# Antibody recognition of a nonpolar surface on a LysR-type domain

A surface of leucines and aromatic rings offers plenty to bury but few directional interactions to hold a partner in place. An antibody must match its shape while accommodating the polar side chains and exposed backbone around it. Such a site lies on the target here, an HTH lysR-type domain-containing protein from Gammaproteobacteria.

Target sequence: MRNSLPSLNALKTFESVARHLSMTLAGQELHVTPGAISLHIRELERQLGLSLFQRNGRKLALTASGQGYYLLHCFGFQPDT

Starting antibody Fv: VH: QVQLVQSGAEVKKPGSSVKVSCKASGGTFSGSLVSWVRQAPGQGLEWMGWILPIPPHENYAQKFQGRVIITADESSNTAYMELNSLKSEDTAVYYCAKWSVIPPTPDRPGIIPLFEIWGQGTMVTVSS VL: DIVLTQTPLSLPVSLGDQASISCRSSQSLLDSNGNTNLHWYLQKPGQSPKLLIYKVSNRASGVPDRFSGSGSGTDFTLKISRVEAEDLGVYFCSQVSSSGPPTFGAGTKLELK

Folding the sequences together gives this model.
């Protein structure tokens, strides 16, 4: 099935959170609140049916799915155009 | 520690197809990005493509686009690479490799991707 | 695609020698986060590649401190201070960047004279 990418804002938000492992730093970078960041991430995870992040104690981390999703869609391992 | 165990060596005729399997042992692929890389005798390594099993999404190197099919079966913890229309220059050892990331730290933003875990390789010989 | 050029392609040594292997990329590997995703792998005879050095200079787990990596931008070097028999094999540099697919150098075969 051909899949459309998530909205640009969802990928942008996910990319920033993954790169910092911090909702607060992603919010600072994107000029929105950490609550808005968290909402965007939850919506993306709901759309995918996957958890992309987890907490290890108090630290935010990518799940295995989150790592793969980041590498494929955000890091720049782009298919040929 | 996860180990990647590949199917055995194969001898194929030109024009045929091969399907190599790669099974995760001592862990799971679930969610992990898996690549296929080949090495012709006496040559370097060549990336063929990769698959994210969940959600399903694959990406192929341009050289192999249209000839390679990479799939994964989550229930059996196994990834597959099928190469069609085989030619003698496809004679190589085919590796599966699992990607890992080095996470960011407060002092260093950004994820560092690398191939950390490799299968043992599968020799595919194409001869007439 | 980013081309990685390794020199030499064959490096004959005696045990105990210092060895030095060069990897030059066709473009800078410095990314916008200040990371340089240049890695080194060792492939021993009959084995799959194994990670040796990641991000230019960081030794992977279990890698002896006789291995060191250095470089920046387009020029990178792997050094072995005292070659041991277990170090023989083919060394590959590899890059992972946002500029295309991952690519590998052609390899340097470290072998006894």
């Amino acid at each position: 099935m051909r899949n459309s990418l998530p909205s640009l804002n969802a990928l942008k938000t996910f990319e920033s959170v993954a790169r910092h492992l911090s909702m607060t730093l992603a919010g600072q970078e994107l000029h929105v609140t950490p609550g808005a960041i968290s909402l965007h991430i939850r919506e993306l995870e709901r759309q995918l049916g996957l958890s992309l992040f987890q907490r290890n104690g108090r630290k935010l981390a990518l799940t295995a799915s989150g790592q793969g999703y980041y590498l494929l869609h955000c890091f720049g391992f782009q298919p040929d155009t | 520690q996860v180990q990647l165990v590949q199917s055995g060596a194969e001898v194929k005729k030109p024009g045929s197809s091969v399907k190599v399997s790669c099974k995760a042992s001592g862990g799971t692929f679930s969610g992990s990005l898996v690549s296929w890389v080949r090495q012709a005798p006496g040559q370097g390594l060549e990336w063929m493509g990769w698959i994210l099993p969940i959600p399903p999404h694959e990406n192929y190197a341009q050289k192999f686009q249209g000839r390679v099919i990479i799939t994964a079966d989550e229930s059996s913890n196994t990834a597959y690479m099928e190469l069609n229309s085989l030619k003698s220059e496809d004679t190589a050892v085919y590796y599966c490799a699992k990607w890992s990331v080095i996470p960011p730290t407060p002092d260093r933003p950004g994820i560092i991707p690398l191939f950390e875990i490799w299968g043992q390789g599968t020799m595919v010989t194409v001869s007439s | 695609d980013i081309v990685l050029t390794q020199t030499p392609l064959s490096l004959p040594v005696s045990l105990g020698d210092q060895a030095s292997i060069s990897c030059r990329s066709s473009q800078s590997l410095l990314d916008s986060n200040g990371n340089t995703n240049l890695h080194w792998y060792l492939q021993k005879p009959g084995q799959s590649p194994k990670l040796l050095i990641y991000k230019v200079s960081n030794r992977a787990s279990g890698v002896p401190d006789r291995f060191s990596g250095s470089g920046s931008g387009t020029d990178f070097t792997l050094k072995i201070s005292r070659v041991e028999a277990e170090d023989l094999g083919v060394y590959f540099c590899s890059q992972v960047s946002s500029s295309g697919p991952p690519t590998f150098g052609a390899g340097t075969k470290l072998e006894l004279k």

All structures are computed, and each outcome reflects how a prediction model rates the interface, not a measurement. Antibody residues are labelled heavy or light and numbered sequentially along each chain. Each mutant is made from, and compared with, the baseline, meaning the best design so far.

## Around target Phe75 and Phe77

The first mutant, heavy Asn59Trp, replaces a CDR-H2 residue that hydrogen-bonds to the backbone of target Phe77. The modelled interface is about as good as before, and the baseline stays. Tryptophan rests against Phe77 instead, and among other shifts, heavy Gly110 loses its backbone hydrogen bond to target Arg19 while heavy Val101 gains one to target Gln67. Gains and losses may roughly cancel.

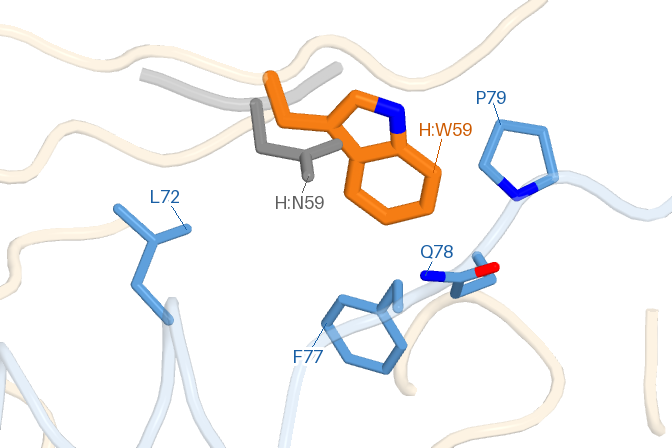
Heavy Asn59Trp near target Phe77, Gln78 and Pro79, with the old side chain gray, the new one orange and target residues blue. Only one of the repeated predictions is pictured each time, with dashes for its possible hydrogen bonds; the description keeps to bonds found in a majority of the models.

Heavy Pro113Leu alters a CDR-H3 proline lying against target Leu71 and Phe75. This mutant is expected to be a weaker binder and is dropped. It cannot be placed reliably on the target, so its contacts are unknown; the compact proline ring may help shape the loop.

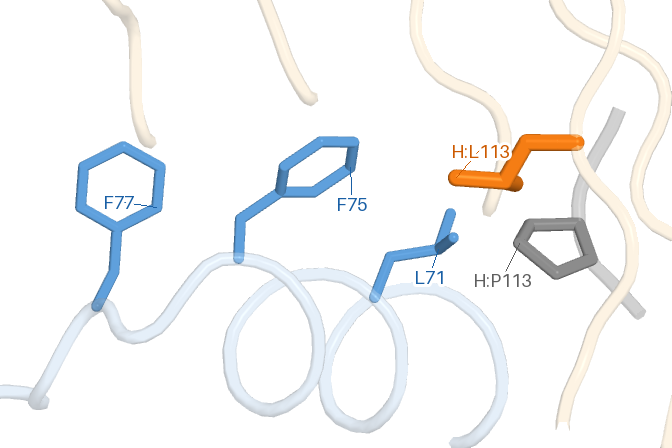
Heavy Pro113Leu with target Leu71, Phe75 and Phe77.

In CDR-L3, light Gly100Arg replaces a glycine that only grazes target Phe77. Predicted binding is essentially unchanged, and glycine stays. The arginine finds no lasting partner on the target, which may explain its neutrality, although light Ser98 gains contact with target Phe75.

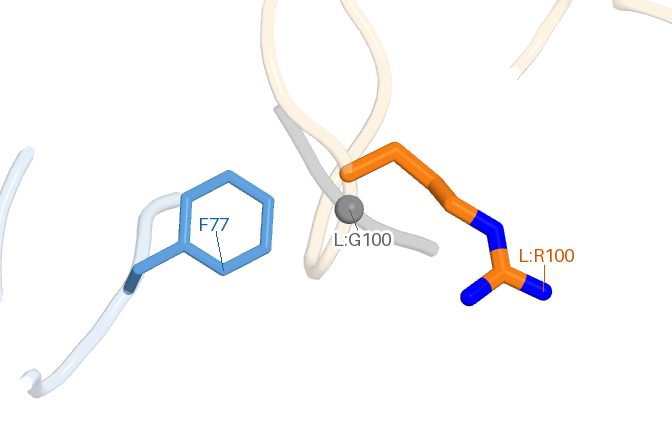
Light Gly100Arg beside target Phe77.

## The helix face at target Leu71

Heavy Leu33Arg puts a charge where a CDR-H1 leucine meets target Leu71. The modelled interface deteriorates sharply, and the change is discarded. No dependable binding geometry emerges. A likely cause is the cost of removing water from a charged group against a nonpolar surface.

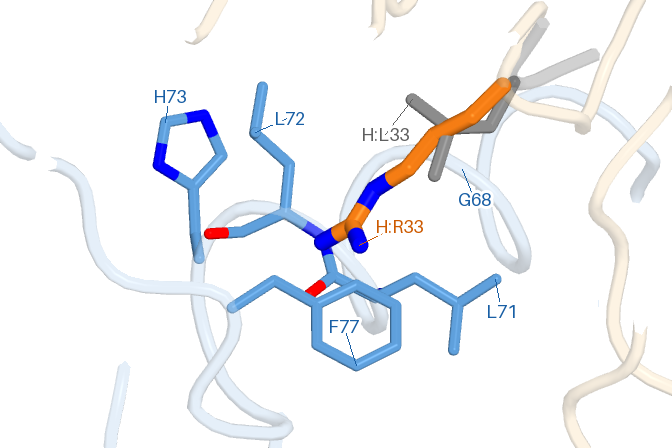
Heavy Leu33Arg, overlaid on the baseline's pose, with target Gly68, Leu71 and Leu72.

Heavy Leu33Tyr offers target Leu71 an aromatic ring in place of the same leucine. A weaker binder is expected, so leucine remains. The placement is again uncertain. Both replacements are larger and more polar than leucine, suggesting a space suited to a modest aliphatic group.

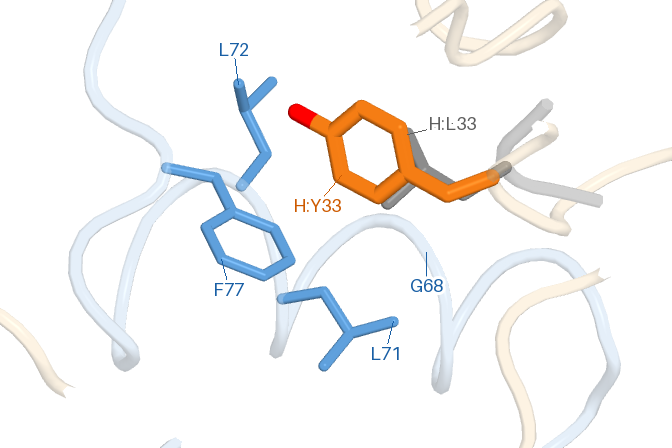
Heavy Leu33Tyr with target Gly68, Leu71, Leu72 and Phe77.

## CDR-H3 and the patch around target Arg19

Heavy Ile111Met exchanges a branched side chain, in contact with target Ala18 and Tyr70, for a flexible one. The modelled interface holds about level, and the change is not adopted. Methionine reaches the same residues and seems an adequate nonpolar substitute. The hydrogen bond from heavy Gly110 to target Arg19 again disappears as one from heavy Val101 to target Gln67 forms.

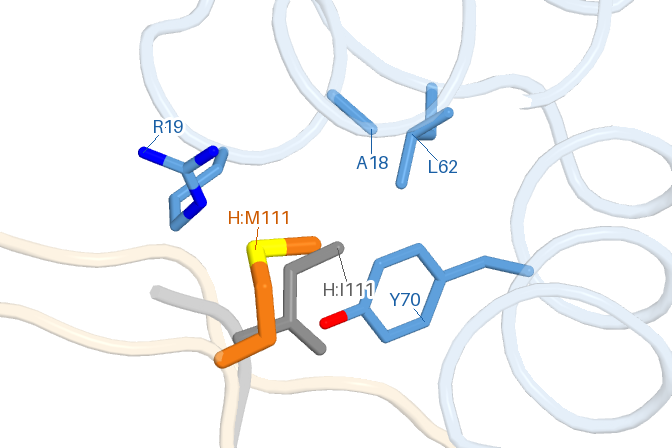
Heavy Ile111Met with target Ala18, Arg19, Leu62 and Tyr70.

Heavy Gly110Asn adds a side chain to the glycine whose backbone bonds to that of target Arg19. The mutant is expected to be a weaker binder and is set aside. Its arrangement on the target is unresolved. Because earlier mutants lose this bond without evident cost, crowding or altered loop geometry is a likelier cause than loss of the bond alone.

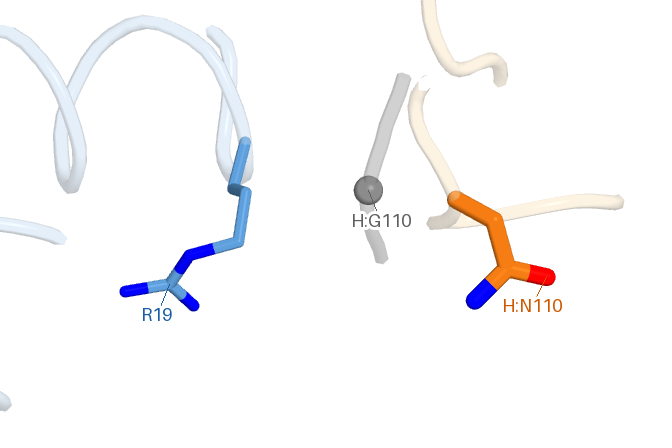
Heavy Gly110Asn beside target Arg19.

Heavy Gly110Arg places a long, charged side chain at the same backbone contact. Here too the modelled interface deteriorates, and glycine is retained. No trustworthy contacts can be read. Repulsion from target Arg19 could contribute, but a need for glycine's small size or backbone freedom would account for both mutants.

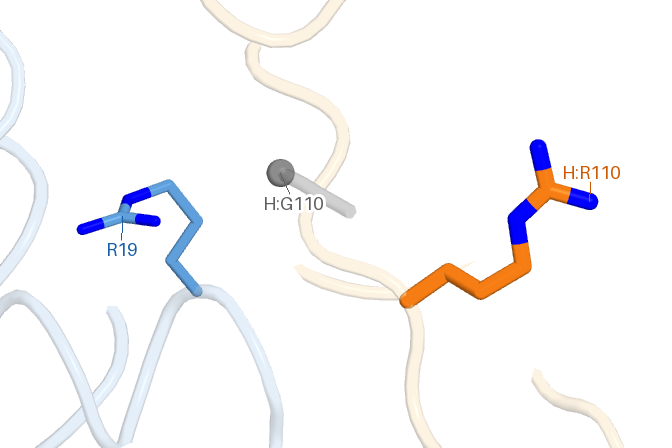
Heavy Gly110Arg, overlaid on the baseline's pose, beside target Arg19.

Heavy Pro104Val changes a proline that sits against target Arg19, His20 and Leu21. Binding is predicted to be weaker, leaving the baseline as it is. The antibody has no well-defined placement, perhaps because valine lacks the ring that restrains this stretch of the long loop.

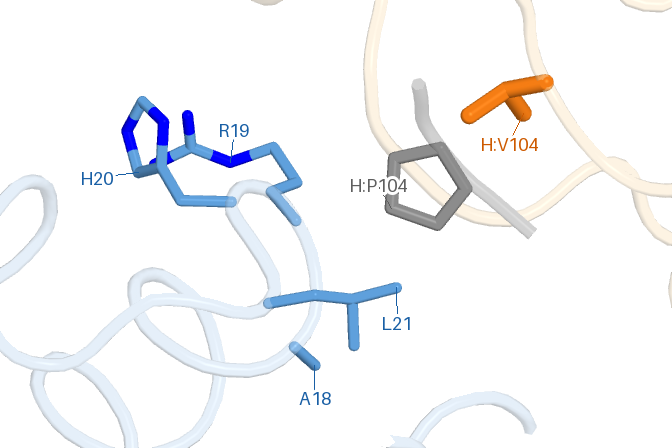
Heavy Pro104Val with target Ala18, Arg19, His20 and Leu21.

## The nonpolar centre and its flanks

Heavy Trp50Leu shrinks a CDR-H2 side chain that touches target Leu72 and Phe77. The modelled interface improves, and this mutant becomes the baseline. Leucine keeps the Phe77 contact and gives up Leu72, while heavy Pro55 now meets target Tyr69. Removing the bulky indole may let the loop settle more comfortably against the helix.

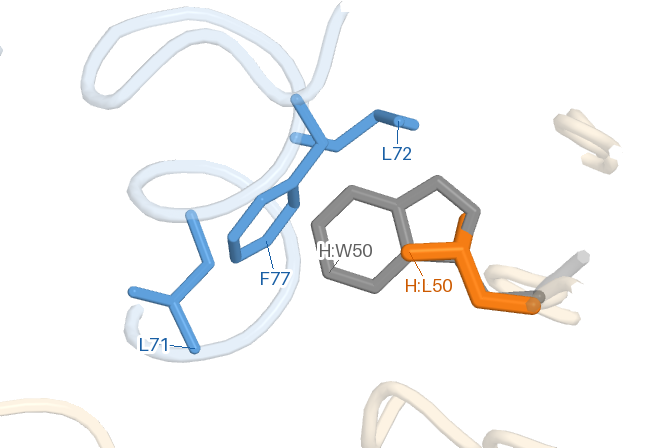
Heavy Trp50Leu with target Leu71, Leu72 and Phe77.

The next mutant combines heavy Ser32Gly, Ile54Arg, Ile111Leu and Phe115Met. Beforehand, heavy Ser32 brushes target Ala64, heavy Ile54 contacts target Leu50, heavy Ile111 contacts target Ala18 and Tyr70, and heavy Phe115 has no consistent target partner. The combination is expected to be a stronger binder, and all four changes enter the baseline.

Heavy Arg54 still lies against target Leu50 and adds a hydrogen bond to the backbone of target Gly49, a pairing suited to its hydrocarbon stem and polar tip. Heavy Leu111 adds target Arg19 to the earlier contacts, heavy Gly32 skims target Ala64 and Ser65, and heavy Met115 remains unengaged. Elsewhere, heavy Asn59 switches its hydrogen bond from target Phe77 to Asp80, and heavy Trp47 reaches target Pro79, while some packing on target Tyr69 and Leu71 is lost. Better engagement of the flanks is a plausible explanation, but no single change can be credited.

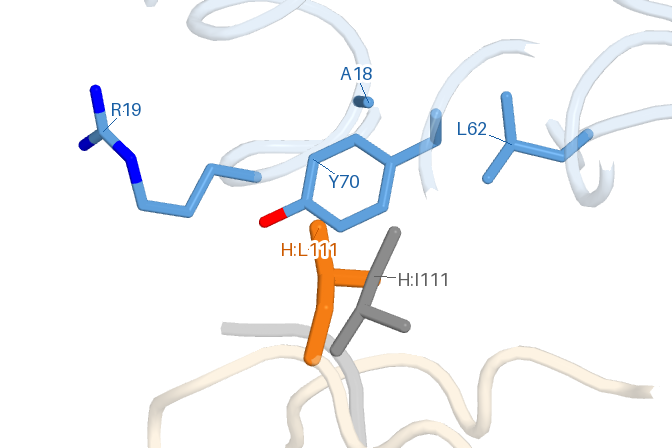
Heavy Ile111Leu with target Ala18, Arg19, Leu62 and Tyr70.

Light Ser97Leu changes a CDR-L3 serine in marginal contact with target Phe75 and Phe77. A stronger binder is expected, and the change is carried forward. Leucine touches those rings just as lightly, so the contacts do not explain the gain.

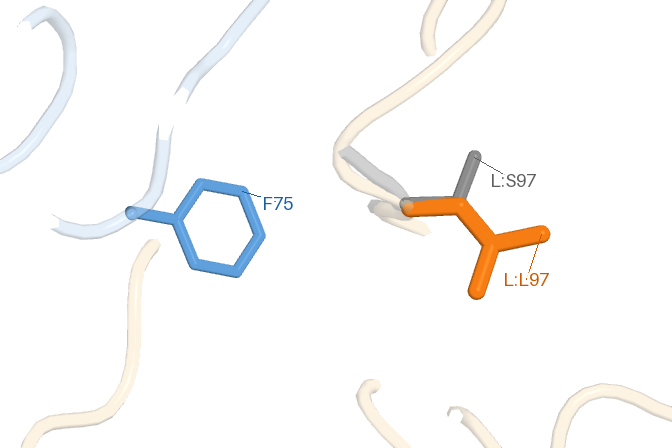
Light Ser97Leu beside target Phe75.

## The polar rim and the adjoining helix

Heavy Gly31Asp and Gly32Ala are made together with light Leu97Val and Ser99Lys. In the baseline, the two glycines skim the target around Ala64 and Ser65, light Leu97 grazes target Phe75 and Phe77, and light Ser99 hydrogen-bonds to target Thr81. The modelled interface deteriorates, and none of the changes is kept.

Heavy Asp31 gains packing and a hydrogen bond with target Ser65, heavy Ala32 has no persistent contact, and light Val97 still grazes the rings. Light Lys99 loses the hydrogen bond and only brushes target Gln78 and Thr81. That loss may outweigh the new bond, though the individual effects cannot be separated.

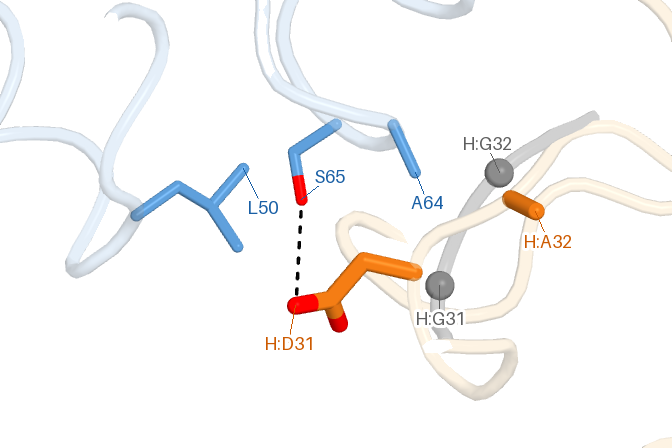
Heavy Gly31Asp and Gly32Ala with target Leu50, Ala64 and Ser65.

Heavy Val101Ile enlarges a CDR-H3 residue that nestles against target Gln67, Tyr70 and Leu71, with a backbone hydrogen bond to Gln67. The mutant is expected to be a weaker binder, so valine stays. Isoleucine preserves these local contacts, but heavy Asn59 loses both its packing and its hydrogen bond with target Asp80. The extra carbon may nudge the partners enough to disturb another part of the interface.

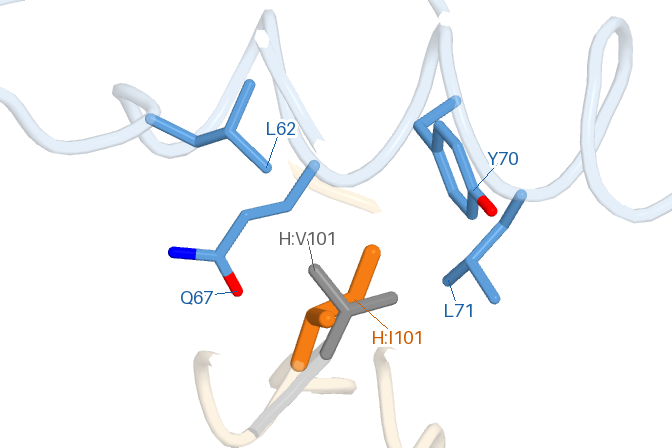
Heavy Val101Ile with target Leu62, Gln67, Tyr70 and Leu71.

Another mutant joins heavy Gly31Val, Gly32Tyr, Leu33Asn and Leu52Ile. The glycines lightly touch the target near Ala64 and Ser65, heavy Leu33 covers target Leu71 and Leu72, and heavy Leu52 meets target Gly68 and Leu72. With these changes the modelled interface deteriorates, and the baseline stands.

The antibody shifts on the target. Heavy Val31 grazes target Ala64, heavy Tyr32 finds no stable contact, heavy Asn33 retains only target Leu71, and heavy Ile52 adds Leu71 to its partners. New packing appears on target Leu50 and Phe75, but heavy Trp47 and Asn59 release target Pro79, and the hydrogen bond to target Asp80 is lost. A polar residue at heavy position 33 may be unfavorable, in line with the earlier mutants there, but its effect is not isolated.

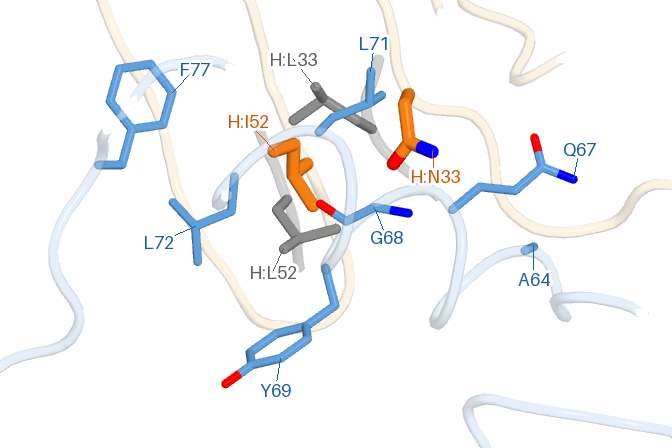
Heavy Leu52Ile and Leu33Asn with target Gly68, Leu71, Leu72 and Phe77.

## The interface as a whole

The best design carries heavy Ser32Gly, Trp50Leu, Ile54Arg, Ile111Leu and Phe115Met, plus light Ser97Leu. Its interface is predicted with confidence, and it is expected to be a much stronger binder than the starting antibody.

Final design: VH: QVQLVQSGAEVKKPGSSVKVSCKASGGTFSGGLVSWVRQAPGQGLEWMGLILPRPPHENYAQKFQGRVIITADESSNTAYMELNSLKSEDTAVYYCAKWSVIPPTPDRPGLIPLMEIWGQGTMVTVSS VL: DIVLTQTPLSLPVSLGDQASISCRSSQSLLDSNGNTNLHWYLQKPGQSPKLLIYKVSNRASGVPDRFSGSGSGTDFTLKISRVEAEDLGVYFCSQVLSSGPPTFGAGTKLELK

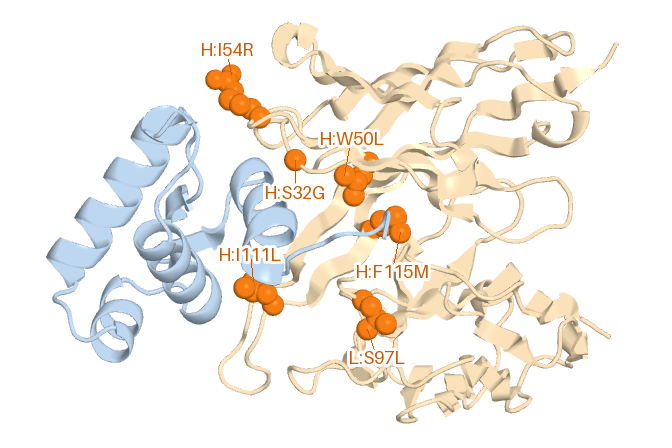
The final complex, with the target pale blue, the antibody pale orange and side chains that differ from the start as orange spheres.

The predictions favor a closely fitted nonpolar cover over target Leu71, Leu72, Phe75 and Phe77, supplied mainly by heavy Leu33, Leu50, Leu52, Trp99, Val101 and Pro113 and light Val96. Fit appears to matter more than bulk: leucine is preferred to tryptophan at heavy position 50, and valine to isoleucine at heavy position 101. Heavy position 111 accepts several medium-sized nonpolar side chains against target Ala18 and Tyr70, and leucine is favored over serine at light position 97 despite little direct contact.

At the rim, the favored model uses small polar side chains, with heavy Asn59 bonding to target Asp80 and light Ser99 to target Thr81, while light Ser98 and Gly100 make backbone bonds to target Gln78. The predictions argue against charged or bulky polar groups at heavy position 33, and against replacing heavy Pro104, Gly110 or Pro113, which probably maintain the shape of CDR-H3.